The target is a PIN domain-containing protein from Emticicia, possibly a single domain of it: MKTYIVDANVLMSILISGKAVYRNLLKEYVFLSSDFAFIEIDKYQKVILQKAKLDNDSFKHFSYFVFSNVHFLPNYVIDENVKQKAIALVSDVDIKDVAYVALSMQLDITLLTRDQVLHDGLRKKGFRSIQMFDDFLRNA

The starting binder is a nanobody, numbered sequentially along its chain: QVQLVESGGGLVQVGGSLRLSCVVSGSTFLLIKFGWYRQAPGKRREMVADINVNESTKYAGSVKGRFTISRDNAKKTSYLQMNNVKPEDTGVYYCRLISPLLYWGQGTQVTVSS

Co-folded model of the target and the binder:
């Protein structure tokens, strides 16, 4: 099975939509993320609940499924020199994404994002391990 | 619980070959990235090669074309094939695994002799 990294925005999009297709996707592919995603999702939990398409009970079950099928990696698995390279790469684009970019560099695994500015900015700097989530879905 | 055991080290003549193995034991099903590192006496531990779950590989410049990393998911094992070894390749070789936590093996000695 092919393995990808997802940022918090992709995860929030999945949770909000609640579509049954994501159950199949999460079983066909291996998805990784940074444990920093918990901080981001917690920050936006009220917005997620307000926008969620599922009712409360269905959302709870779907959320449990999503979080049980994504593997969250702790920050310490990323080498310090890799963290510094990631900071240098993203500092003038969007520093809030440094955790996901650093994880992508450490693992040499493609980061899926919904942030077009981040995607285009990093590719212009030669970072190719990044893909738009909508493009991934078209080809999945 | 999770343990990494390196084997296959030993004495090898300059220009010779050696194959190292790193076997993962314990409860894990997701082997995200294997790495091989080495440490010569008085030097810092350095990366030699790594291979991720998608079988993408990277090598240190000093070993490109001579060393090959591979993995066997069914055996939960990574291999480092060392060809055309040089005296500079002498050191303790360590296996590292990200899965999803980080694990190190105890190391295996490789000594390249004239």

All structures and outcomes here come from computer prediction, and none has been measured.

## Mutant 1

With N54D and L101S, the binder is predicted to fall far below the starting design, our first running best. In CDR2, binder N54 hydrogen-bonds to the backbone of target T3, while L101 in CDR3 rests against target P74 and Y76. The mutant has no reliable docked structure. Either the added charge or the lost hydrophobic surface could be responsible.

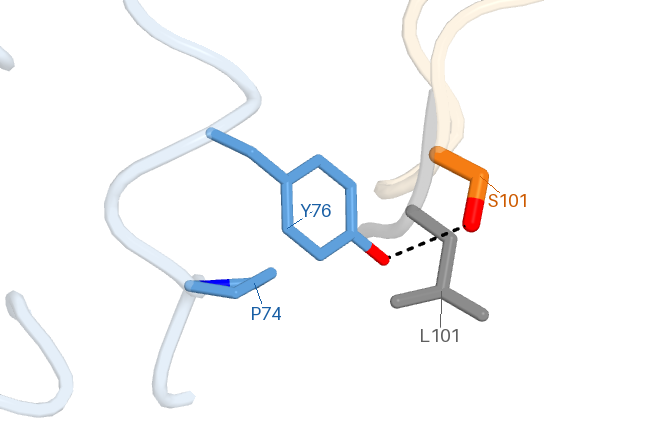
L101S beside target P74 and Y76, with the old side chain gray, the new one orange and target residues blue. Each close-up shows one of several predicted models, with close polar atoms joined by dashes; the text follows the consensus of the predictions, so the two can differ.

## Mutant 2

R96T is predicted to lower affinity sharply. Binder R96, in CDR3, forms a salt bridge with target D79. Threonine is short and neutral, and the complex can no longer be modelled with confidence, which suggests that this charge pair is an anchor.

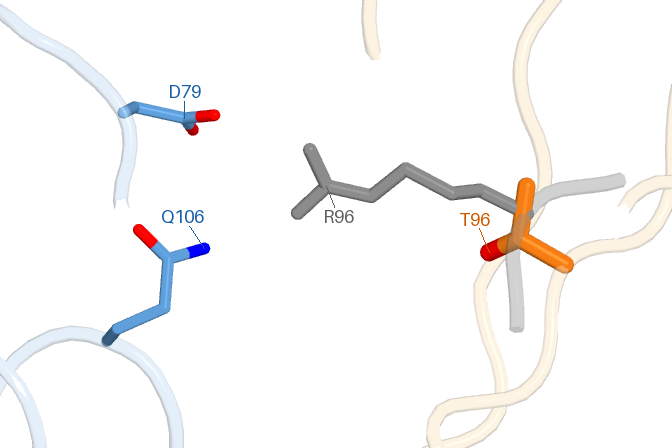
R96T with target D79 and Q106.

## Mutant 3

Against the running best, the I32N, N52L, L102P mutant loses heavily on predicted affinity. Binder I32, in CDR1, sits among target L32, L73 and L107. Binder N52 hydrogen-bonds to the backbone of target L107 and D108, and binder L102 bonds through its own backbone to target Y76.

No dependable binding mode emerges. Each substitution is suspect: asparagine brings polarity into a greasy patch, leucine has no hydrogen-bonding side chain, and proline lacks a backbone NH.

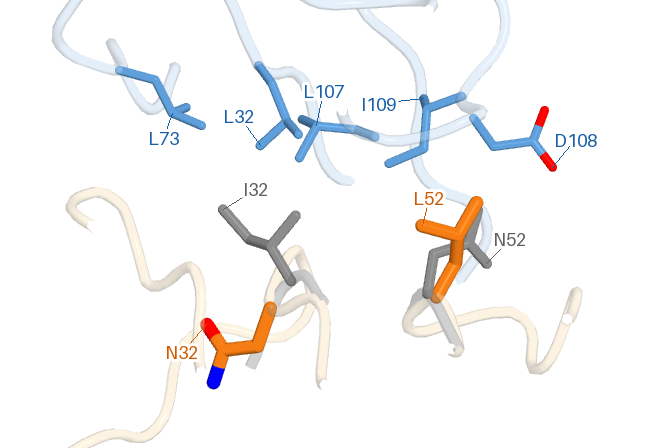
I32N and N52L, laid onto the earlier pose, with target L32, L73, L107 and D108.

## Mutant 4

The I98Y mutant is expected to perform far worse than the running best. Binder I98, in CDR3, fits against target V77 and L107. With tyrosine the binder's placement becomes uncertain, probably because the large ring and its hydroxyl fit this aliphatic site poorly.

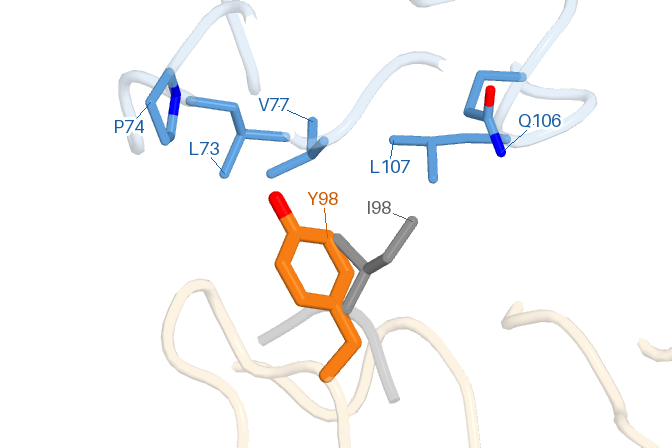
I98Y with target V77, L107 and their neighbours.

## Mutant 5

K33L is predicted to enhance affinity and becomes the running best. Binder K33, in CDR1, lies against target L107 and hydrogen-bonds to the backbone of target Q106. Leucine gives up the bond and keeps the packing. A plausible reading is that a nonpolar neighbour suits target L107 better, and avoids the cost of stripping water from a charge.

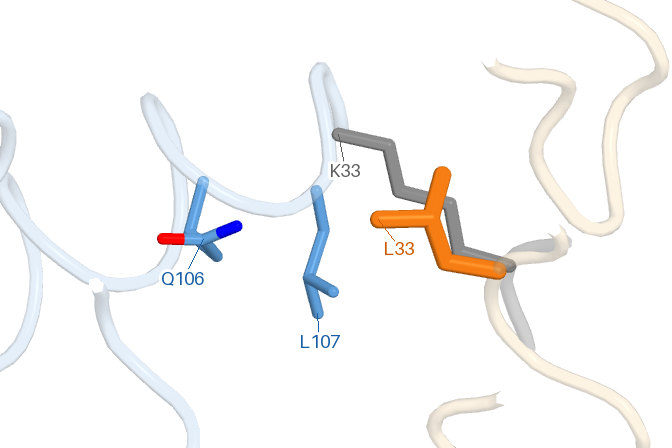
K33L with target Q106 and L107.

## Mutant 6

On computed affinity, the S56G, R96D, L101F mutant trails the running best by a wide margin. Binder S56, in CDR2, loses the hydroxyl that bonds to target D108, and position 101 gains a ring where leucine meets target P74 and Y76. The docking is unreliable. Given mutant 2, R96D is a likely cause, since it replaces the partner of target D79 with a like charge, but it is not tested alone.

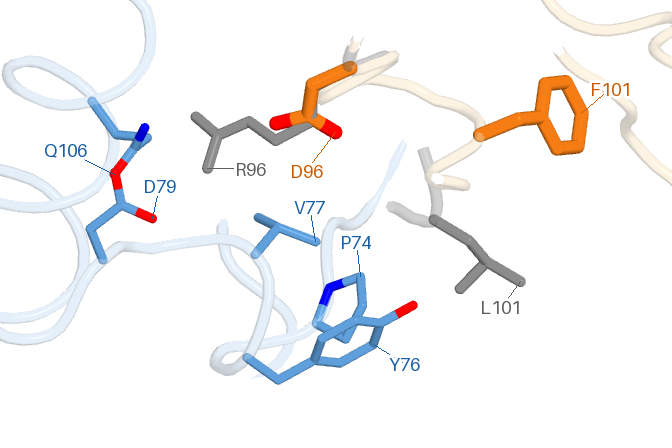
L101F and R96D, laid onto the earlier pose, with target P74, Y76 and D79.

## Mutant 7

With L101V and L102M, the binder is predicted to underperform the running best. Valine still touches target P74 but no longer reaches Y76. Methionine keeps leucine's backbone bond to target Y76 and its packing with Y76 and V77. Elsewhere, binder N54 loses its bond to target T3, while binder Y37 gains one to target D79. The effects spread beyond CDR3, so the loss cannot be pinned on one contact.

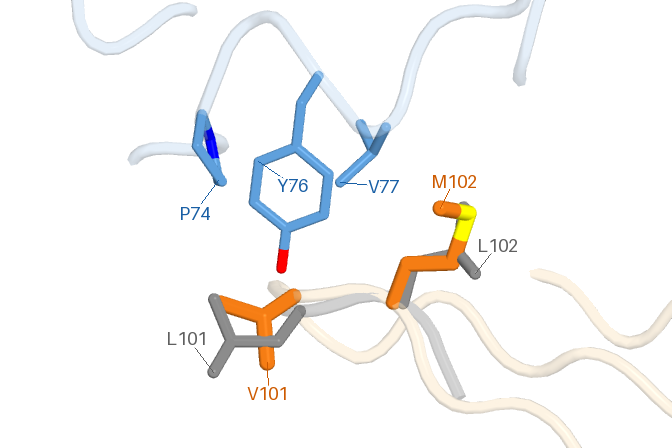
L101V and L102M with target P74, Y76 and V77.

## Mutant 8

Together, S56N and K58R raise predicted affinity greatly, giving a new running best. Position 56 trades its hydrogen bond with target D108 for a glancing contact. Binder K58, also in CDR2, at this stage only leans on target D108. Arginine keeps that contact and adds hydrogen bonds to the backbone of target M105 and Q106.

Its guanidinium group offers several donors, well suited to exposed carbonyls at the end of a helix. That may explain the gain, although the two substitutions are not separated.

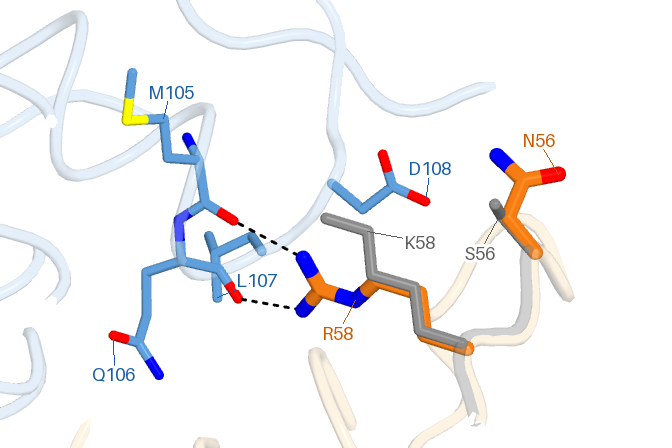
K58R and S56N with target M105, Q106, L107 and D108.

## Mutant 9

Against the running best, L33Y loses on modelled affinity. Tyrosine touches target L107, as leucine does. New contacts also appear: binder Y37 bonds to target D79, binder R96 bonds to the backbone of target V77, and binder N52 meets target I109. These additions do not explain a loss; perhaps the bulkier, more polar ring sits less comfortably.

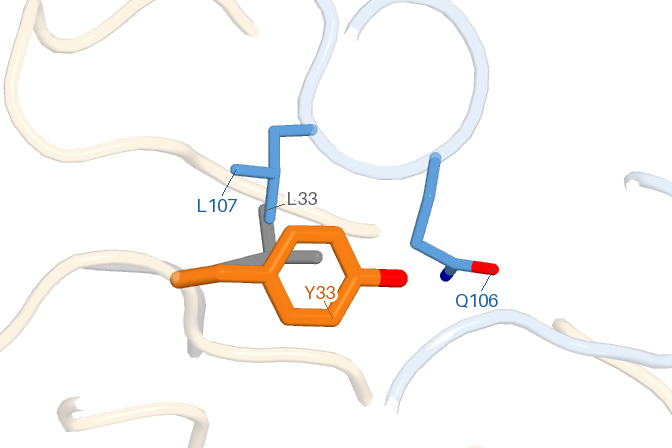
L33Y with target Q106 and L107.

## Mutant 10

The L102I mutant is expected to perform about like the running best, which stays in place. Isoleucine retains the packing with target Y76 and V77 but drops the backbone bond to Y76. That bond appears dispensable when a similar aliphatic side chain holds the position.

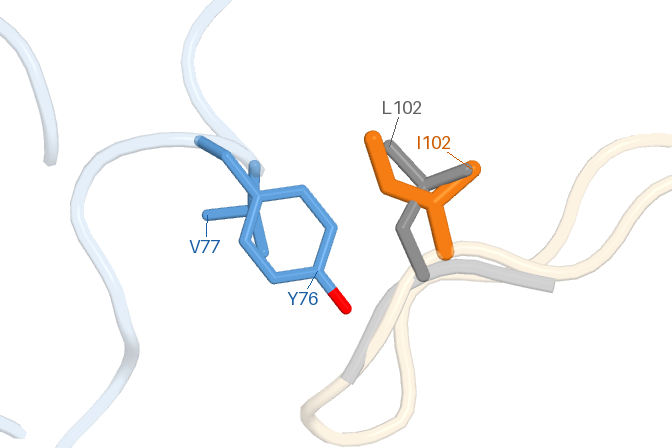
L102I with target Y76 and V77.

## Mutant 11

N54H with R58W is predicted to lower affinity steeply. Binder N54 now contacts target K2 and T3 and bonds to the T3 backbone, while binder R58 engages target M105, Q106 and D108. With rings at both sites, no trustworthy complex is found. Tryptophan cannot match arginine's charge or array of donors, though histidine may also interfere.

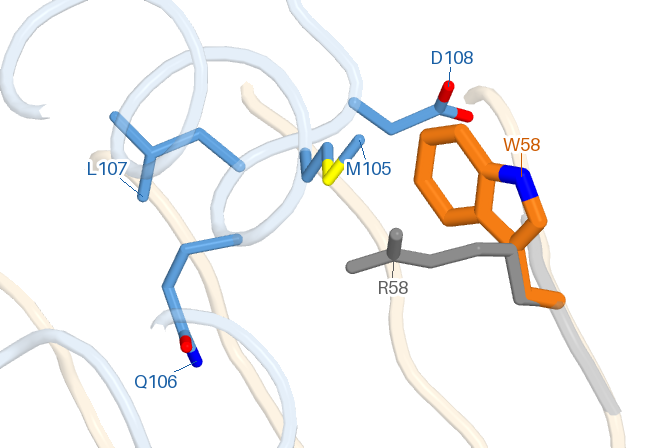
R58W, laid onto the earlier pose, with target M105, Q106 and D108.

## Mutant 12

The L33H, L102F mutant loses to the running best by a large predicted margin. Histidine keeps the contact with target L107 and restores a bond to the backbone of target Q106. Phenylalanine stays against target Y76 and V77 but lacks the backbone bond, and binder L101 slips off Y76. Binder Y37 and N52 gain the same contacts as in mutant 9. Since mutant 10 tolerates losing the backbone bond, polarity at 33 or bulk at 102 seems a likelier cause.

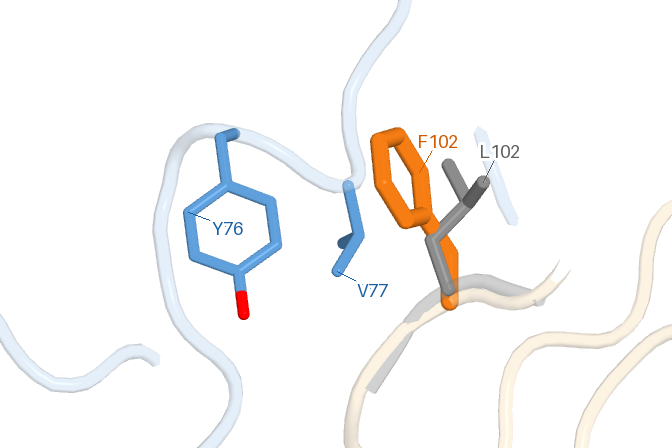
L102F with target Y76 and V77.

## Mutant 13

With L33Q, the binder is predicted to underperform the running best. Glutamine also touches target L107 and bonds to the backbone of target Q106. The extra contacts from binder Y37 and N52 recur, but binder I98 loses touch with target L107. Lysine, tyrosine and glutamine have now each fared worse than leucine, suggesting that nonpolar fit here matters more than a hydrogen bond.

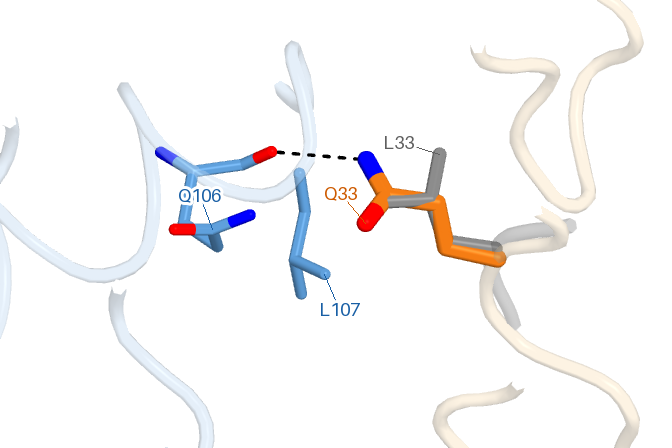
L33Q with target Q106 and L107.

## Mutant 14

The combination L33G, R58S, L101Y is computed to weaken binding severely. Glycine removes the side chain facing target L107, serine is probably too short to reach the backbone of target M105 and Q106, and tyrosine adds bulk beside target P74 and Y76. The binder's position is too uncertain to divide the blame.

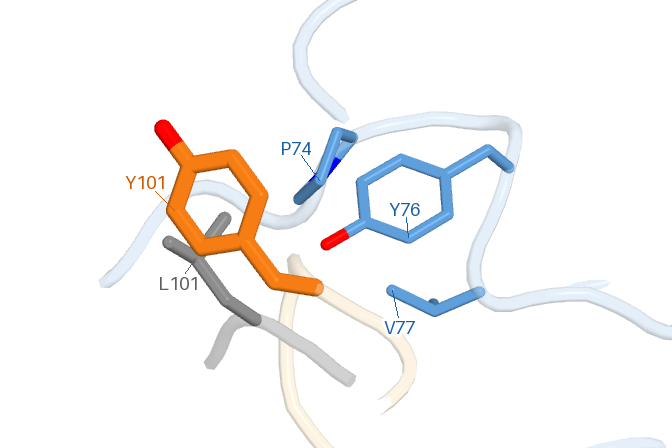
L101Y, laid onto the earlier pose, with target P74, Y76 and V77.

## Mutant 15

Against the running best, R58Y loses badly on predicted affinity. Arginine's bonds to target M105 and Q106 and its packing with D108 all disappear, and tyrosine finds no stable partner. This single substitution shows that position 58 matters, presumably through arginine's reach, charge and hydrogen-bond donors.

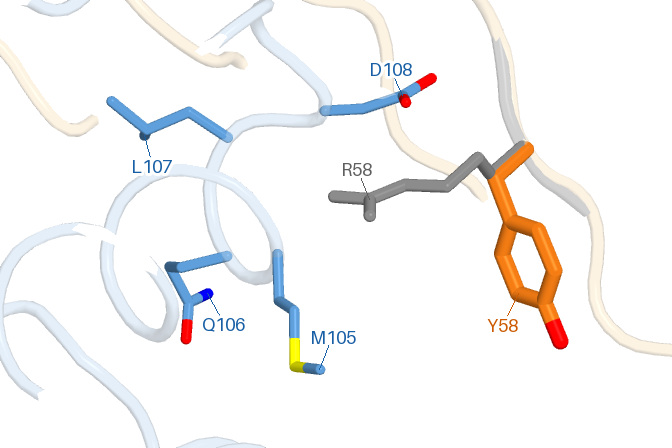
R58Y with target M105, Q106 and D108.

## Mutant 16

With N52L, N56K and I98Y, the binder is expected to do far worse than the running best. Binder N56 only brushes target D108, and lysine could in principle pair with that acid. However, N52L removes the amide that bonds to the backbone of target L107 and D108, and I98Y is already damaging alone in mutant 4. No credible complex results, so we learn little about the lysine.

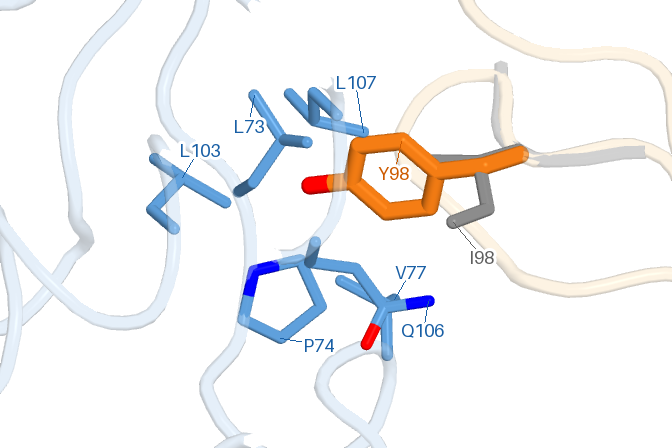
I98Y, laid onto the earlier pose, with target V77, L107 and their neighbours.

## Mutant 17

N54D alone is predicted to lower affinity. Aspartate keeps the packing and backbone bond with target T3 and adds a second bond to it, but loses contact with target K2. The cost of desolvating a carboxylate may outweigh the extra bond. The loss is milder than in mutant 1, though the background differs too.

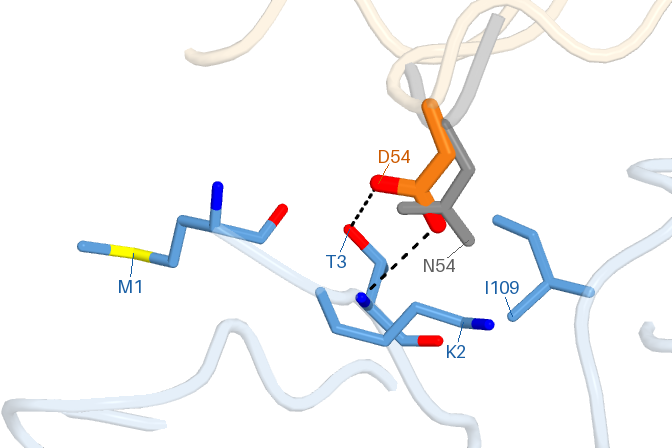
N54D with target M1, K2, T3 and I109.

## Mutant 18

The V53I, P100G, L101G mutant beats the running best on predicted affinity and replaces it. In CDR2, isoleucine lies against target T3, as valine does. In CDR3, binder P100 gives up its packing with target L73, and binder L101 its packing with target P74 and Y76; the glycines merely graze this surface. Binder L102 loses its backbone bond to target Y76, while binder I98 gains contact with target Q106.

The contacts do not readily explain the gain. A more flexible loop may seat I98 better, or isoleucine may fill more space at 53. Evidently the side chain at 101 is not essential in this combination.

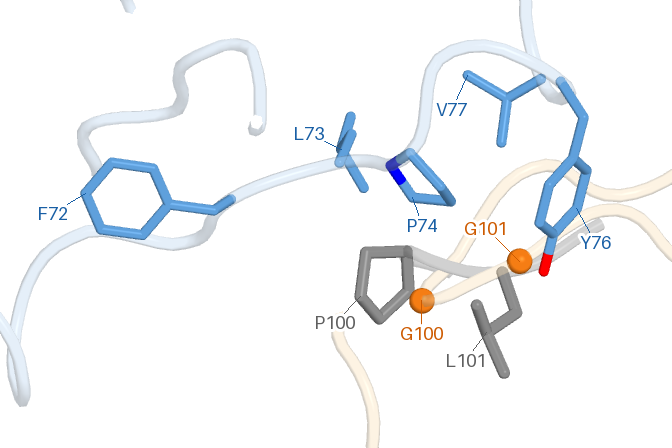
P100G and L101G with target L73, P74, Y76 and V77.

## What the target wants

Mutant 18 is the best design overall. It carries K33L, V53I, S56N, K58R, P100G and L101G, has a confidently modelled interface, and is predicted to bind far better than the start.

Its sequence is: QVQLVESGGGLVQVGGSLRLSCVVSGSTFLLILFGWYRQAPGKRREMVADININENTRYAGSVKGRFTISRDNAKKTSYLQMNNVKPEDTGVYYCRLISGGLYWGQGTQVTVSS

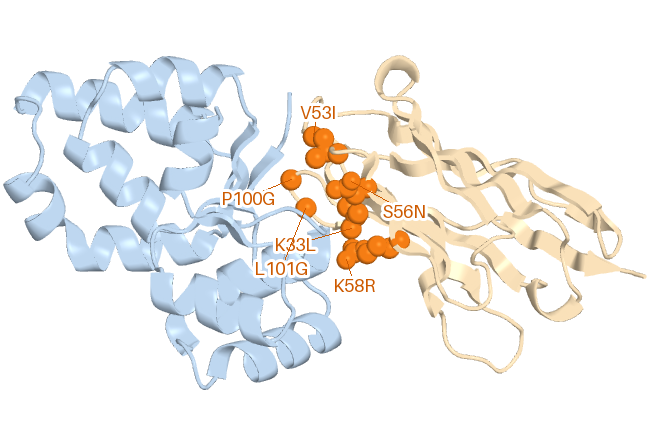
The whole final complex, with the target pale blue, the binder pale orange and the side chains that differ from the start as orange spheres.

The predictions favor aliphatic side chains against the target's hydrophobic patch of L32, L73, V77 and L107, supplied by binder I32, L33 and I98. Leucine or isoleucine suits binder position 102, beside target Y76. At the edges, binder L30 meets target H71 and binder I53 meets target T3.

Around this patch they favor arginine at binder 96, for target D79, and at binder 58, for the backbone of target M105 and Q106. Neutral asparagines at binder 52 and 54 bond to the target backbone at L107, D108 and T3, though 52 is never varied alone. Glycines at binder 100 and 101 are supported only as a pair alongside I53.

The predictions argue against replacing either arginine, putting tyrosine at 98, placing polar or aromatic residues at 33, or introducing an acid at 54. An added hydrogen bond is not enough reason to keep a substitution, since several mutants gain one and still lose predicted affinity.